Q: The target is a zinc-binding dehydrogenase from Gammaproteobacteria, and the sequence here may be only one domain of it.
Target sequence: AHAVRRAEIKAEQNVLVIGAGPSGLATAAIARAKGAHVVVADIDCQRRQHVVDHLAINVFDPTQEGFIAALSEVFGGELACVVLDATG
The starting binder, a nanobody numbered straight along its chain, is the first template: QVQLVESGGGLVQAGGSLRLSCAASGSSIKYYRAGWYRQAPGKQRELVAAIGSEGLTKYADSVKGRFTLSRDNAKNTVYLQMNSLKPEDTAVYYCNVGNYGRYWGQGTQVTVSS

Structure prediction before any mutation:
């Protein structure tokens, strides 16, 4: 919540959340609730599974070939986005 | 822009099977999460199954072992195979692509008679 307020996330923004631990999931959920187009990235498969199970949000392994292409596609061809680092 | 068309719904007796299809057009959906939701009269829309772009899946407990979600990126299509259908599976089934609320089909009715 704090990171989302500090970044002033607004509806229809493209938002990439890096890290799917507890704070990343909370950040992603709040950004989605504000109407942002949220994507989560985490290198850990079990954390990505958790996003699939609970958040109904696109999730990617950022180390996989094609990650930038995947981001561009789901962001409507636009790579400009707010990046929220939740790996802390 | 993604347009979604569901097909494959209908009337079936308990114990029967149906296969729902969700054909996408406009853009490739291979990088998107996709899934199926259902809504029975007077109930909230609920997740049935979801599949991520890398193939990770989630199923509602009520359908595990009976329903199988798959995607065919070459045909830009998502499928829900529904076996051992029960009357409580009766609902309108909606295809969803992307984050919840992003792209929705118009729904296809599934009715399971006893």
Every structure and outcome discussed here is computed, a likely but unverified prediction from a model. The first design makes two substitutions in the binder, Tyr32 to His in CDR1 and Gly101 to Asn in CDR3. Tyr32 hydrogen-bonds to the backbone of the target's Glu73 and rests against its Val74, while Gly101 has no steady target contact. Is binding lost with this pair?

A: No, a gain is predicted, and both substitutions join the template. His32 lies against Glu73 and Val74 but no longer shows the hydrogen bond. Asn101 still has no steady contact, and the neighbouring Tyr100 now also rests on the target's Ala56. These contacts don't clearly explain the gain, and the two substitutions aren't separated.

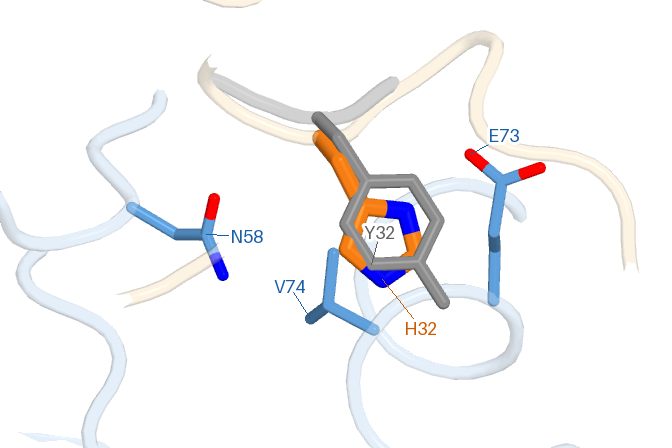
Tyr32 to His in the binder, with the old side chain gray, the new one orange and the target's Asn58, Glu73 and Val74 blue. Here and below, any dashes link polar atoms that lie close in one sampled model; the description keeps to bonds found in a majority of the models.

Q: Next is Gly52 to Ser, in the binder's CDR2. Gly52 only grazes the target's Val52. If it were made, would you call the result a stronger or weaker binder?

A: Stronger, by prediction, so Ser52 is carried forward. It brushes Val59 as well as Val52 on the target. Serine is small enough to add a little contact without much bulk, but so light a touch explains the gain only in part, if at all.

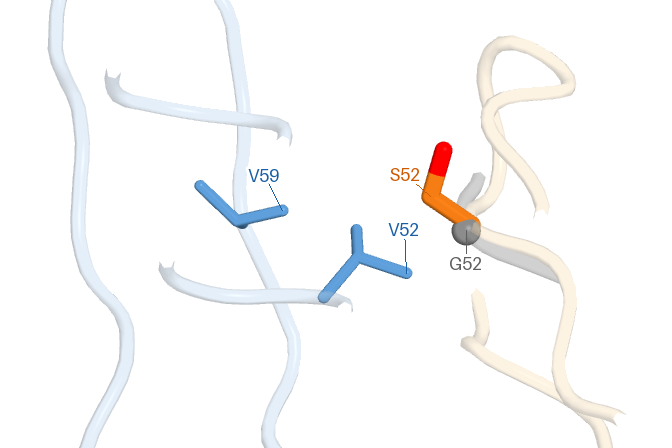
Gly52 to Ser in the binder, beside the target's Val52 and Val59.

Q: Now take Tyr100 to Glu, in CDR3. Tyr100 sits against the target's Ala56 and shares a backbone-to-backbone hydrogen bond with it. Is this substitution deleterious to binding of the target?

A: No, it is predicted to be advantageous, and Glu100 enters the template. It still rests on Ala56, though the backbone bond is no longer seen. Elsewhere, the binder's Lys58 side chain now hydrogen-bonds to the backbone of the target's Asp53, and Asn101 bonds to the backbone of Ala36 and to His37. The gain may come from these new polar contacts rather than from Glu100's own.

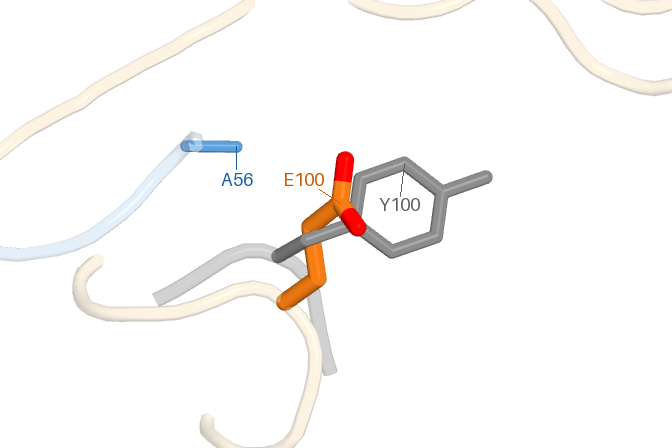
Tyr100 to Glu in the binder, beside the target's Ala56.

Q: What is the binding outcome of Leu56 to Val, in CDR2? Leu56 lies against the target's Cys45, Arg48, Gln49 and Val52.

A: A large reduction is predicted, so the template keeps Leu56. Val56 holds on to Gln49 and Val52 but loses Cys45 and Arg48. Asn101 also loses its bonds to Ala36 and His37, although the backbone bond between Glu100 and Ala56 returns. Valine is shorter than leucine, and probably covers too little of this surface.

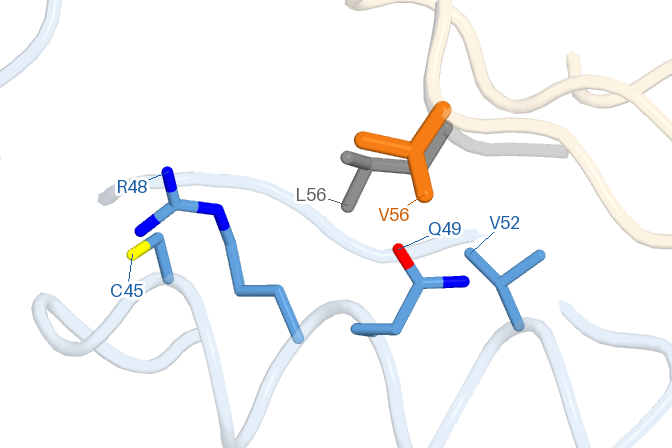
Leu56 to Val in the binder, beside the target's Cys45, Arg48, Gln49 and Val52.

Q: Consider Arg33 to Gln, in CDR1. Arg33 lies along the target's Ala56, Ile57 and Asn58, and its backbone hydrogen-bonds to Asn58. Would the change likely compromise the hold of the binder on the target?

A: Yes, severely, according to the model, and Arg33 stays. Gln33 keeps the backbone bond and its contact with Asn58, but leaves Ala56 and Ile57. Glu100 also loses its contact with Ala56, and Asn101 its bond to His37. Glutamine is shorter and uncharged, which may be why it can't stand in for arginine.

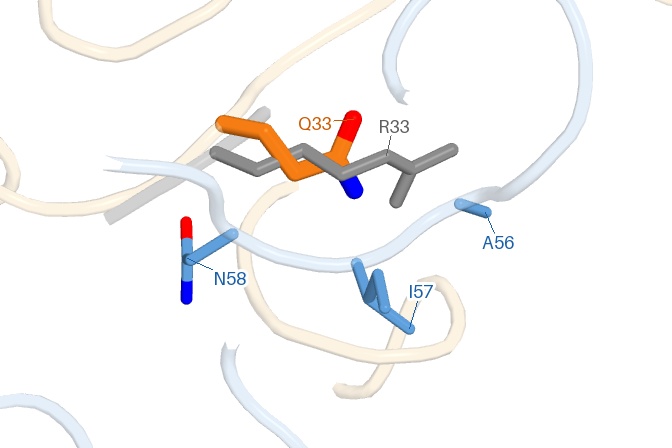
Arg33 to Gln in the binder, beside the target's Ala56, Ile57 and Asn58.

Q: Is binding lost with Ser53 to Asp, in CDR2? Ser53 just skims the target's Val59 and Phe60.

A: Binding is predicted to decline, though not drastically, and Ser53 is kept. Asp53 of the binder settles against Phe60, and Glu100 regains its backbone bond to Ala56. However, Lys58 loses its bond to the backbone of the target's own Asp53, and Asn101 loses His37. A negative charge against a nonpolar aromatic ring is probably a poor match.

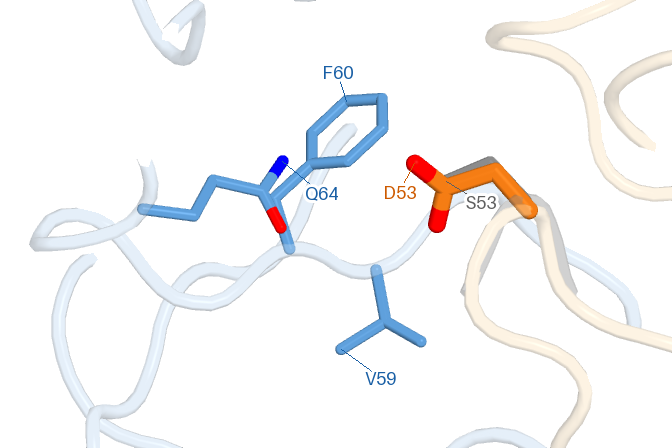
Ser53 to Asp in the binder, beside the target's Val59, Phe60 and Gln64.

Q: Tyr31 in CDR1 rests on the target's Ala69, Ala70 and Glu73. If Tyr31 to Trp were made, would you call the result a stronger or weaker binder?

A: Neither; the prediction is comparable to before, and the template keeps Tyr31. Trp31 still meets Ala70 and Glu73, and trades Ala69 for Gly66. One large aromatic side chain seems able to replace another here.

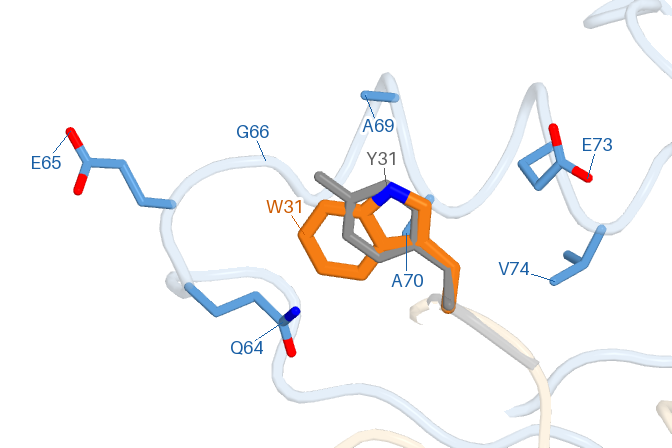
Tyr31 to Trp in the binder, beside the target's Gln64, Glu65, Gly66, Ala69, Ala70, Glu73 and Val74.

Q: Gly98, in CDR3, makes only a glancing contact with the target's Asn58. Is Gly98 to Leu deleterious to binding?

A: Yes, it is predicted to be deleterious, and Gly98 remains. Leu98 gains a backbone hydrogen bond to Asn58. Next to it, though, Asn99 loses its side-chain bonds to the backbones of Val38 and Asn58, along with its contact with Ile57. The added bulk probably disturbs Asn99.

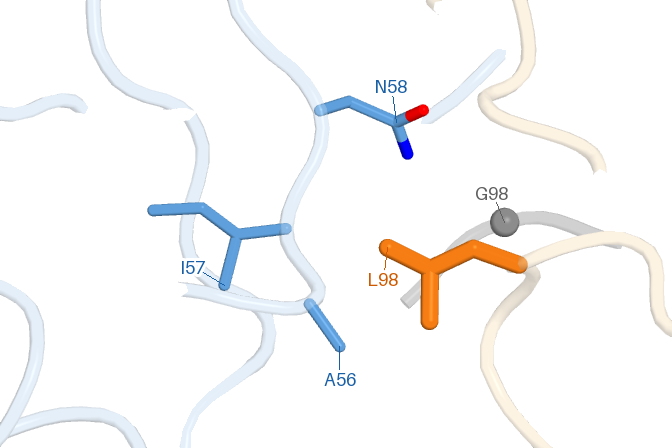
Gly98 to Leu in the binder, beside the target's Ala56, Ile57 and Asn58.

Q: In CDR2, Glu54 forms a salt bridge with the target's Arg48. What is the outcome of Glu54 to Ile?

A: A large reduction, in the model's estimate, so Glu54 stays. Ile54 still leans on Arg48, but the salt bridge is gone. His32 also leaves Glu73, Leu56 leaves Cys45, and Asn101 loses its bond to the Ala36 backbone, while Glu100 regains its backbone bond to Ala56. Isoleucine has no charge to pair with arginine, the likeliest reason for the loss.

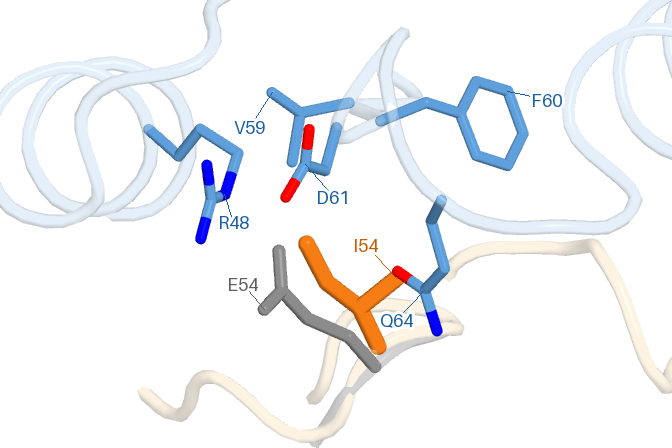
Glu54 to Ile in the binder, beside the target's Arg48, Val59, Phe60, Asp61 and Gln64.

Q: Glu54 to Asp keeps the negative charge facing that same Arg48. Would it likely compromise the hold of the binder on the target?

A: Yes, the hold is predicted to weaken, though less drastically than with isoleucine, and Glu54 is retained. Asp54 keeps the salt bridge, and the Glu100 backbone bond to Ala56 returns. But Asn101 loses Ala36 and His37, and Arg102 loses its bond to the backbone of Val74. Aspartate is shorter than glutamate, so keeping the bridge may cost contacts elsewhere.

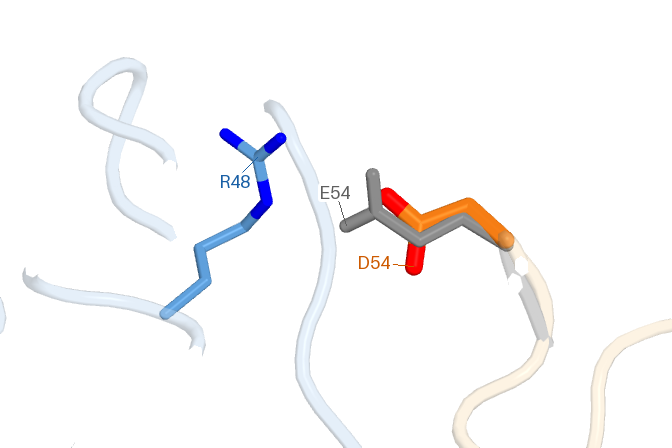
Glu54 to Asp in the binder, beside the target's Arg48.

Q: Is binding lost with Lys58 to Arg, in CDR2? Lys58 lies against the target's Asp53 and hydrogen-bonds to its backbone.

A: No, it is predicted to be preserved, with no real gain, so the template keeps Lys58. Arg58 makes the same contacts and adds Val52. Both side chains are long and positively charged, which suits a spot beside an aspartate.

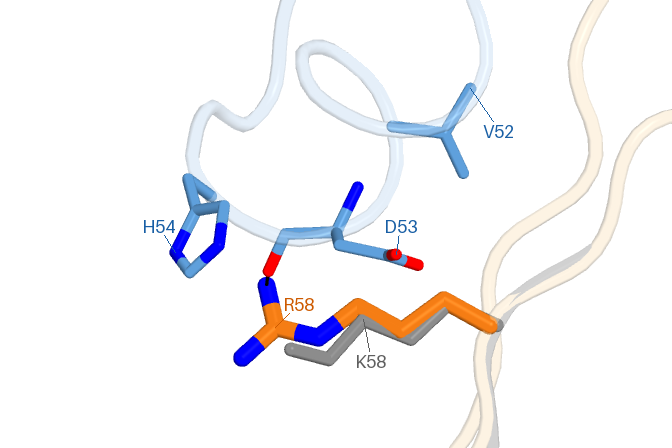
Lys58 to Arg in the binder, beside the target's Val52, Asp53 and His54.

Q: Return to Tyr31, which rests on the target's Ala69, Ala70 and Glu73. If Tyr31 to Arg were made, would the result be a stronger or weaker binder?

A: Much weaker, by prediction, and Tyr31 stays. The model doesn't settle on a reliable placement for this design, so no new contacts can be described. Arginine lacks the aromatic ring that tyrosine and tryptophan share, which may be what this position needs.

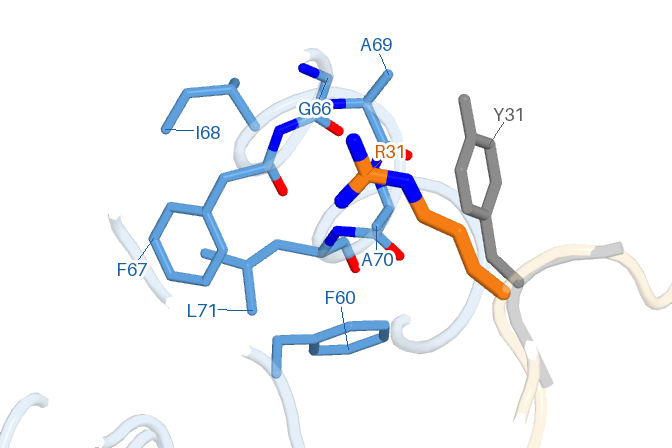
Tyr31 to Arg in the binder, laid onto the earlier design's pose beside the target's Phe60, Gly66, Phe67, Ile68, Ala69, Ala70 and Leu71.

Q: Arg33 touches the target's Ala56, Ile57 and Asn58, with a backbone bond to Asn58. Is Arg33 to Tyr deleterious?

A: Yes, strongly so in the prediction, and Arg33 is kept. Tyr33 reproduces every one of those contacts, and Lys58 gains Val52. The losses lie elsewhere: His32 leaves Glu73, Glu100 leaves Ala56, and Asn101 loses His37. Tyrosine lacks arginine's positive charge, which may matter, but the contacts at this position don't show how.

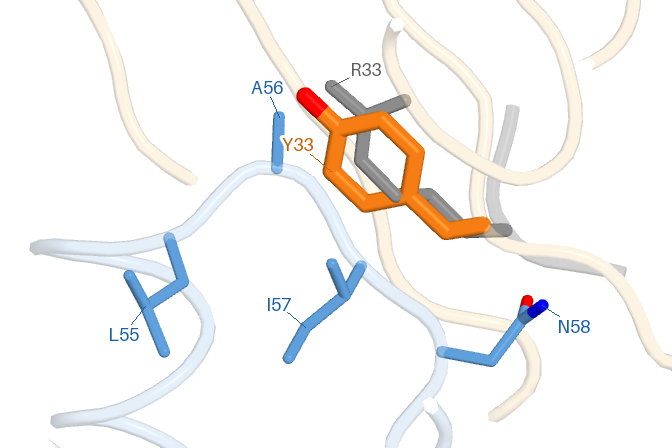
Arg33 to Tyr in the binder, beside the target's Leu55, Ala56, Ile57 and Asn58.

Q: What is the outcome of Gly98 to Trp, where glycine merely grazes the target's Asn58?

A: A reduction is predicted, and Gly98 stays. Trp98 gains a great deal of contact, reaching His37, Val38, Val39, Asn58, Val74 and Phe75, and its side chain bonds to the Val74 backbone. Meanwhile His32 leaves Glu73, Leu56 leaves Cys45, and Asn99 loses its bond to the Val38 backbone. As with leucine, the bulk probably displaces better contacts nearby.

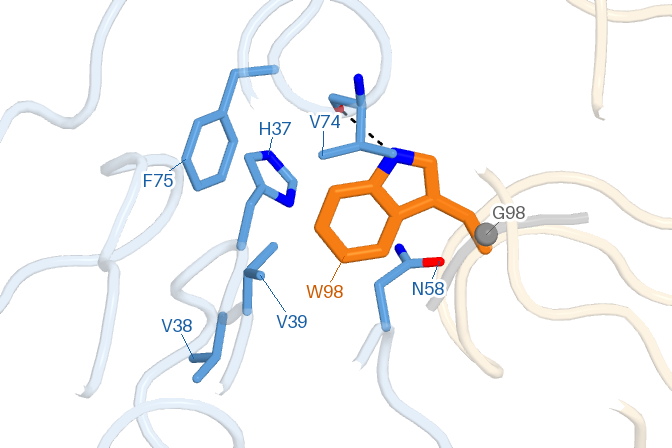
Gly98 to Trp in the binder, beside the target's His37, Val38, Val39, Asn58, Val74 and Phe75.

Q: Would Arg33 to Ala likely compromise the hold, given arginine's contacts with the target's Ala56, Ile57 and Asn58?

A: Yes, to a large degree, by prediction, so Arg33 remains. Ala33 keeps Ile57, Asn58 and the backbone bond, but loses Ala56. Lys58 swaps its bond to the Asp53 backbone for contact with Val52, Leu56 leaves Cys45, and Asn99 loses the Val38 backbone. Asn101 now touches Gly35 and bonds to the backbone of the target's Arg32. Alanine removes both the length and the charge of arginine.

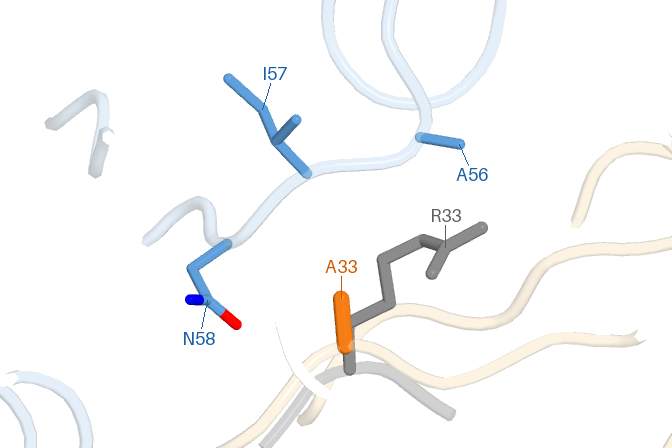
Arg33 to Ala in the binder, beside the target's Ala56, Ile57 and Asn58.

Q: The next design pairs Arg33 to Phe with Leu56 to Ala. Arg33 has the contacts just described, and Leu56 covers the target's Cys45, Arg48, Gln49 and Val52. Is binding lost?

A: Yes, a large decline is predicted, and neither substitution is carried forward. Phe33 keeps all of arginine's contacts and adds Val52, which Lys58 now touches too. Ala56 of the binder only skims Gln49 and Val52, and Asn99 loses its hydrogen bonds to Val38 and Asn58. The small alanine probably leaves the Leu56 site poorly filled, but the shares of the two substitutions can't be told apart.

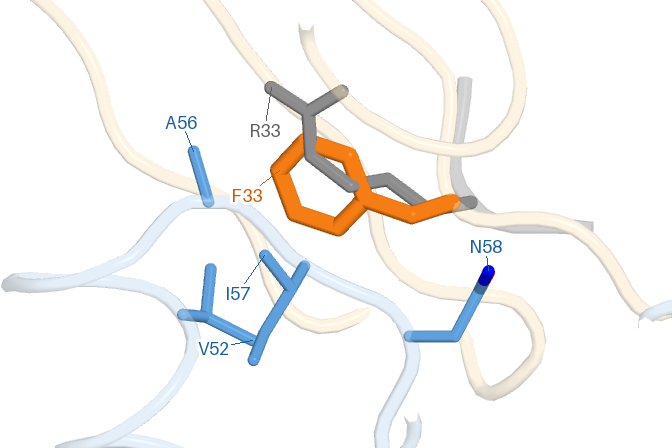
Arg33 to Phe in the binder, beside the target's Val52, Ala56, Ile57 and Asn58.

Q: Which design is the overall best?

A: It is the template carrying Tyr32 to His, Gly52 to Ser, Tyr100 to Glu and Gly101 to Asn, predicted to bind far more strongly than the start.
Final binder sequence: QVQLVESGGGLVQAGGSLRLSCAASGSSIKYHRAGWYRQAPGKQRELVAAISSEGLTKYADSVKGRFTLSRDNAKNTVYLQMNSLKPEDTAVYYCNVGNENRYWGQGTQVTVSS

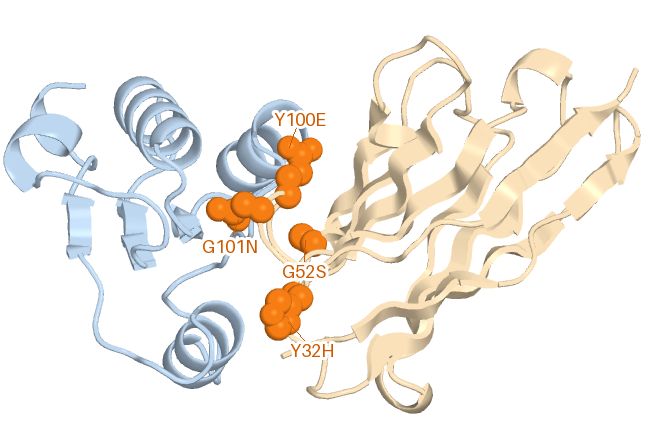
The whole final complex, with the target pale blue, the binder pale orange and the side chains that differ from the start as orange spheres.

Q: What, then, does this target want from a binder?

A: The predictions favor arginine at binder position 33, beside the target's Ala56, Ile57 and Asn58. Glutamine, tyrosine and alanine all fare much worse there, and phenylalanine does too, though only in a pair. Keeping the local contacts is not enough. Position 56 favors a leucine-sized nonpolar side chain over Cys45, Arg48, Gln49 and Val52; valine falls short, and alanine probably does. Position 54 favors glutamate facing Arg48, since it needs both the negative charge and the length.

Position 31 favors a large aromatic, tyrosine or tryptophan, and not arginine. Position 58 accepts either long, positively charged side chain near Asp53. Position 98 is best left as glycine, because bulk there costs contacts nearby even when it adds its own. Position 53 favors small serine over a negative charge near Phe60.

Serine at 52 and glutamate at 100 are each favored over the starting residue. His32 and Asn101 are favored only as a pair. Asn99, Thr57 and Arg102 also touch the target, but no substitution tests them, so their importance remains open.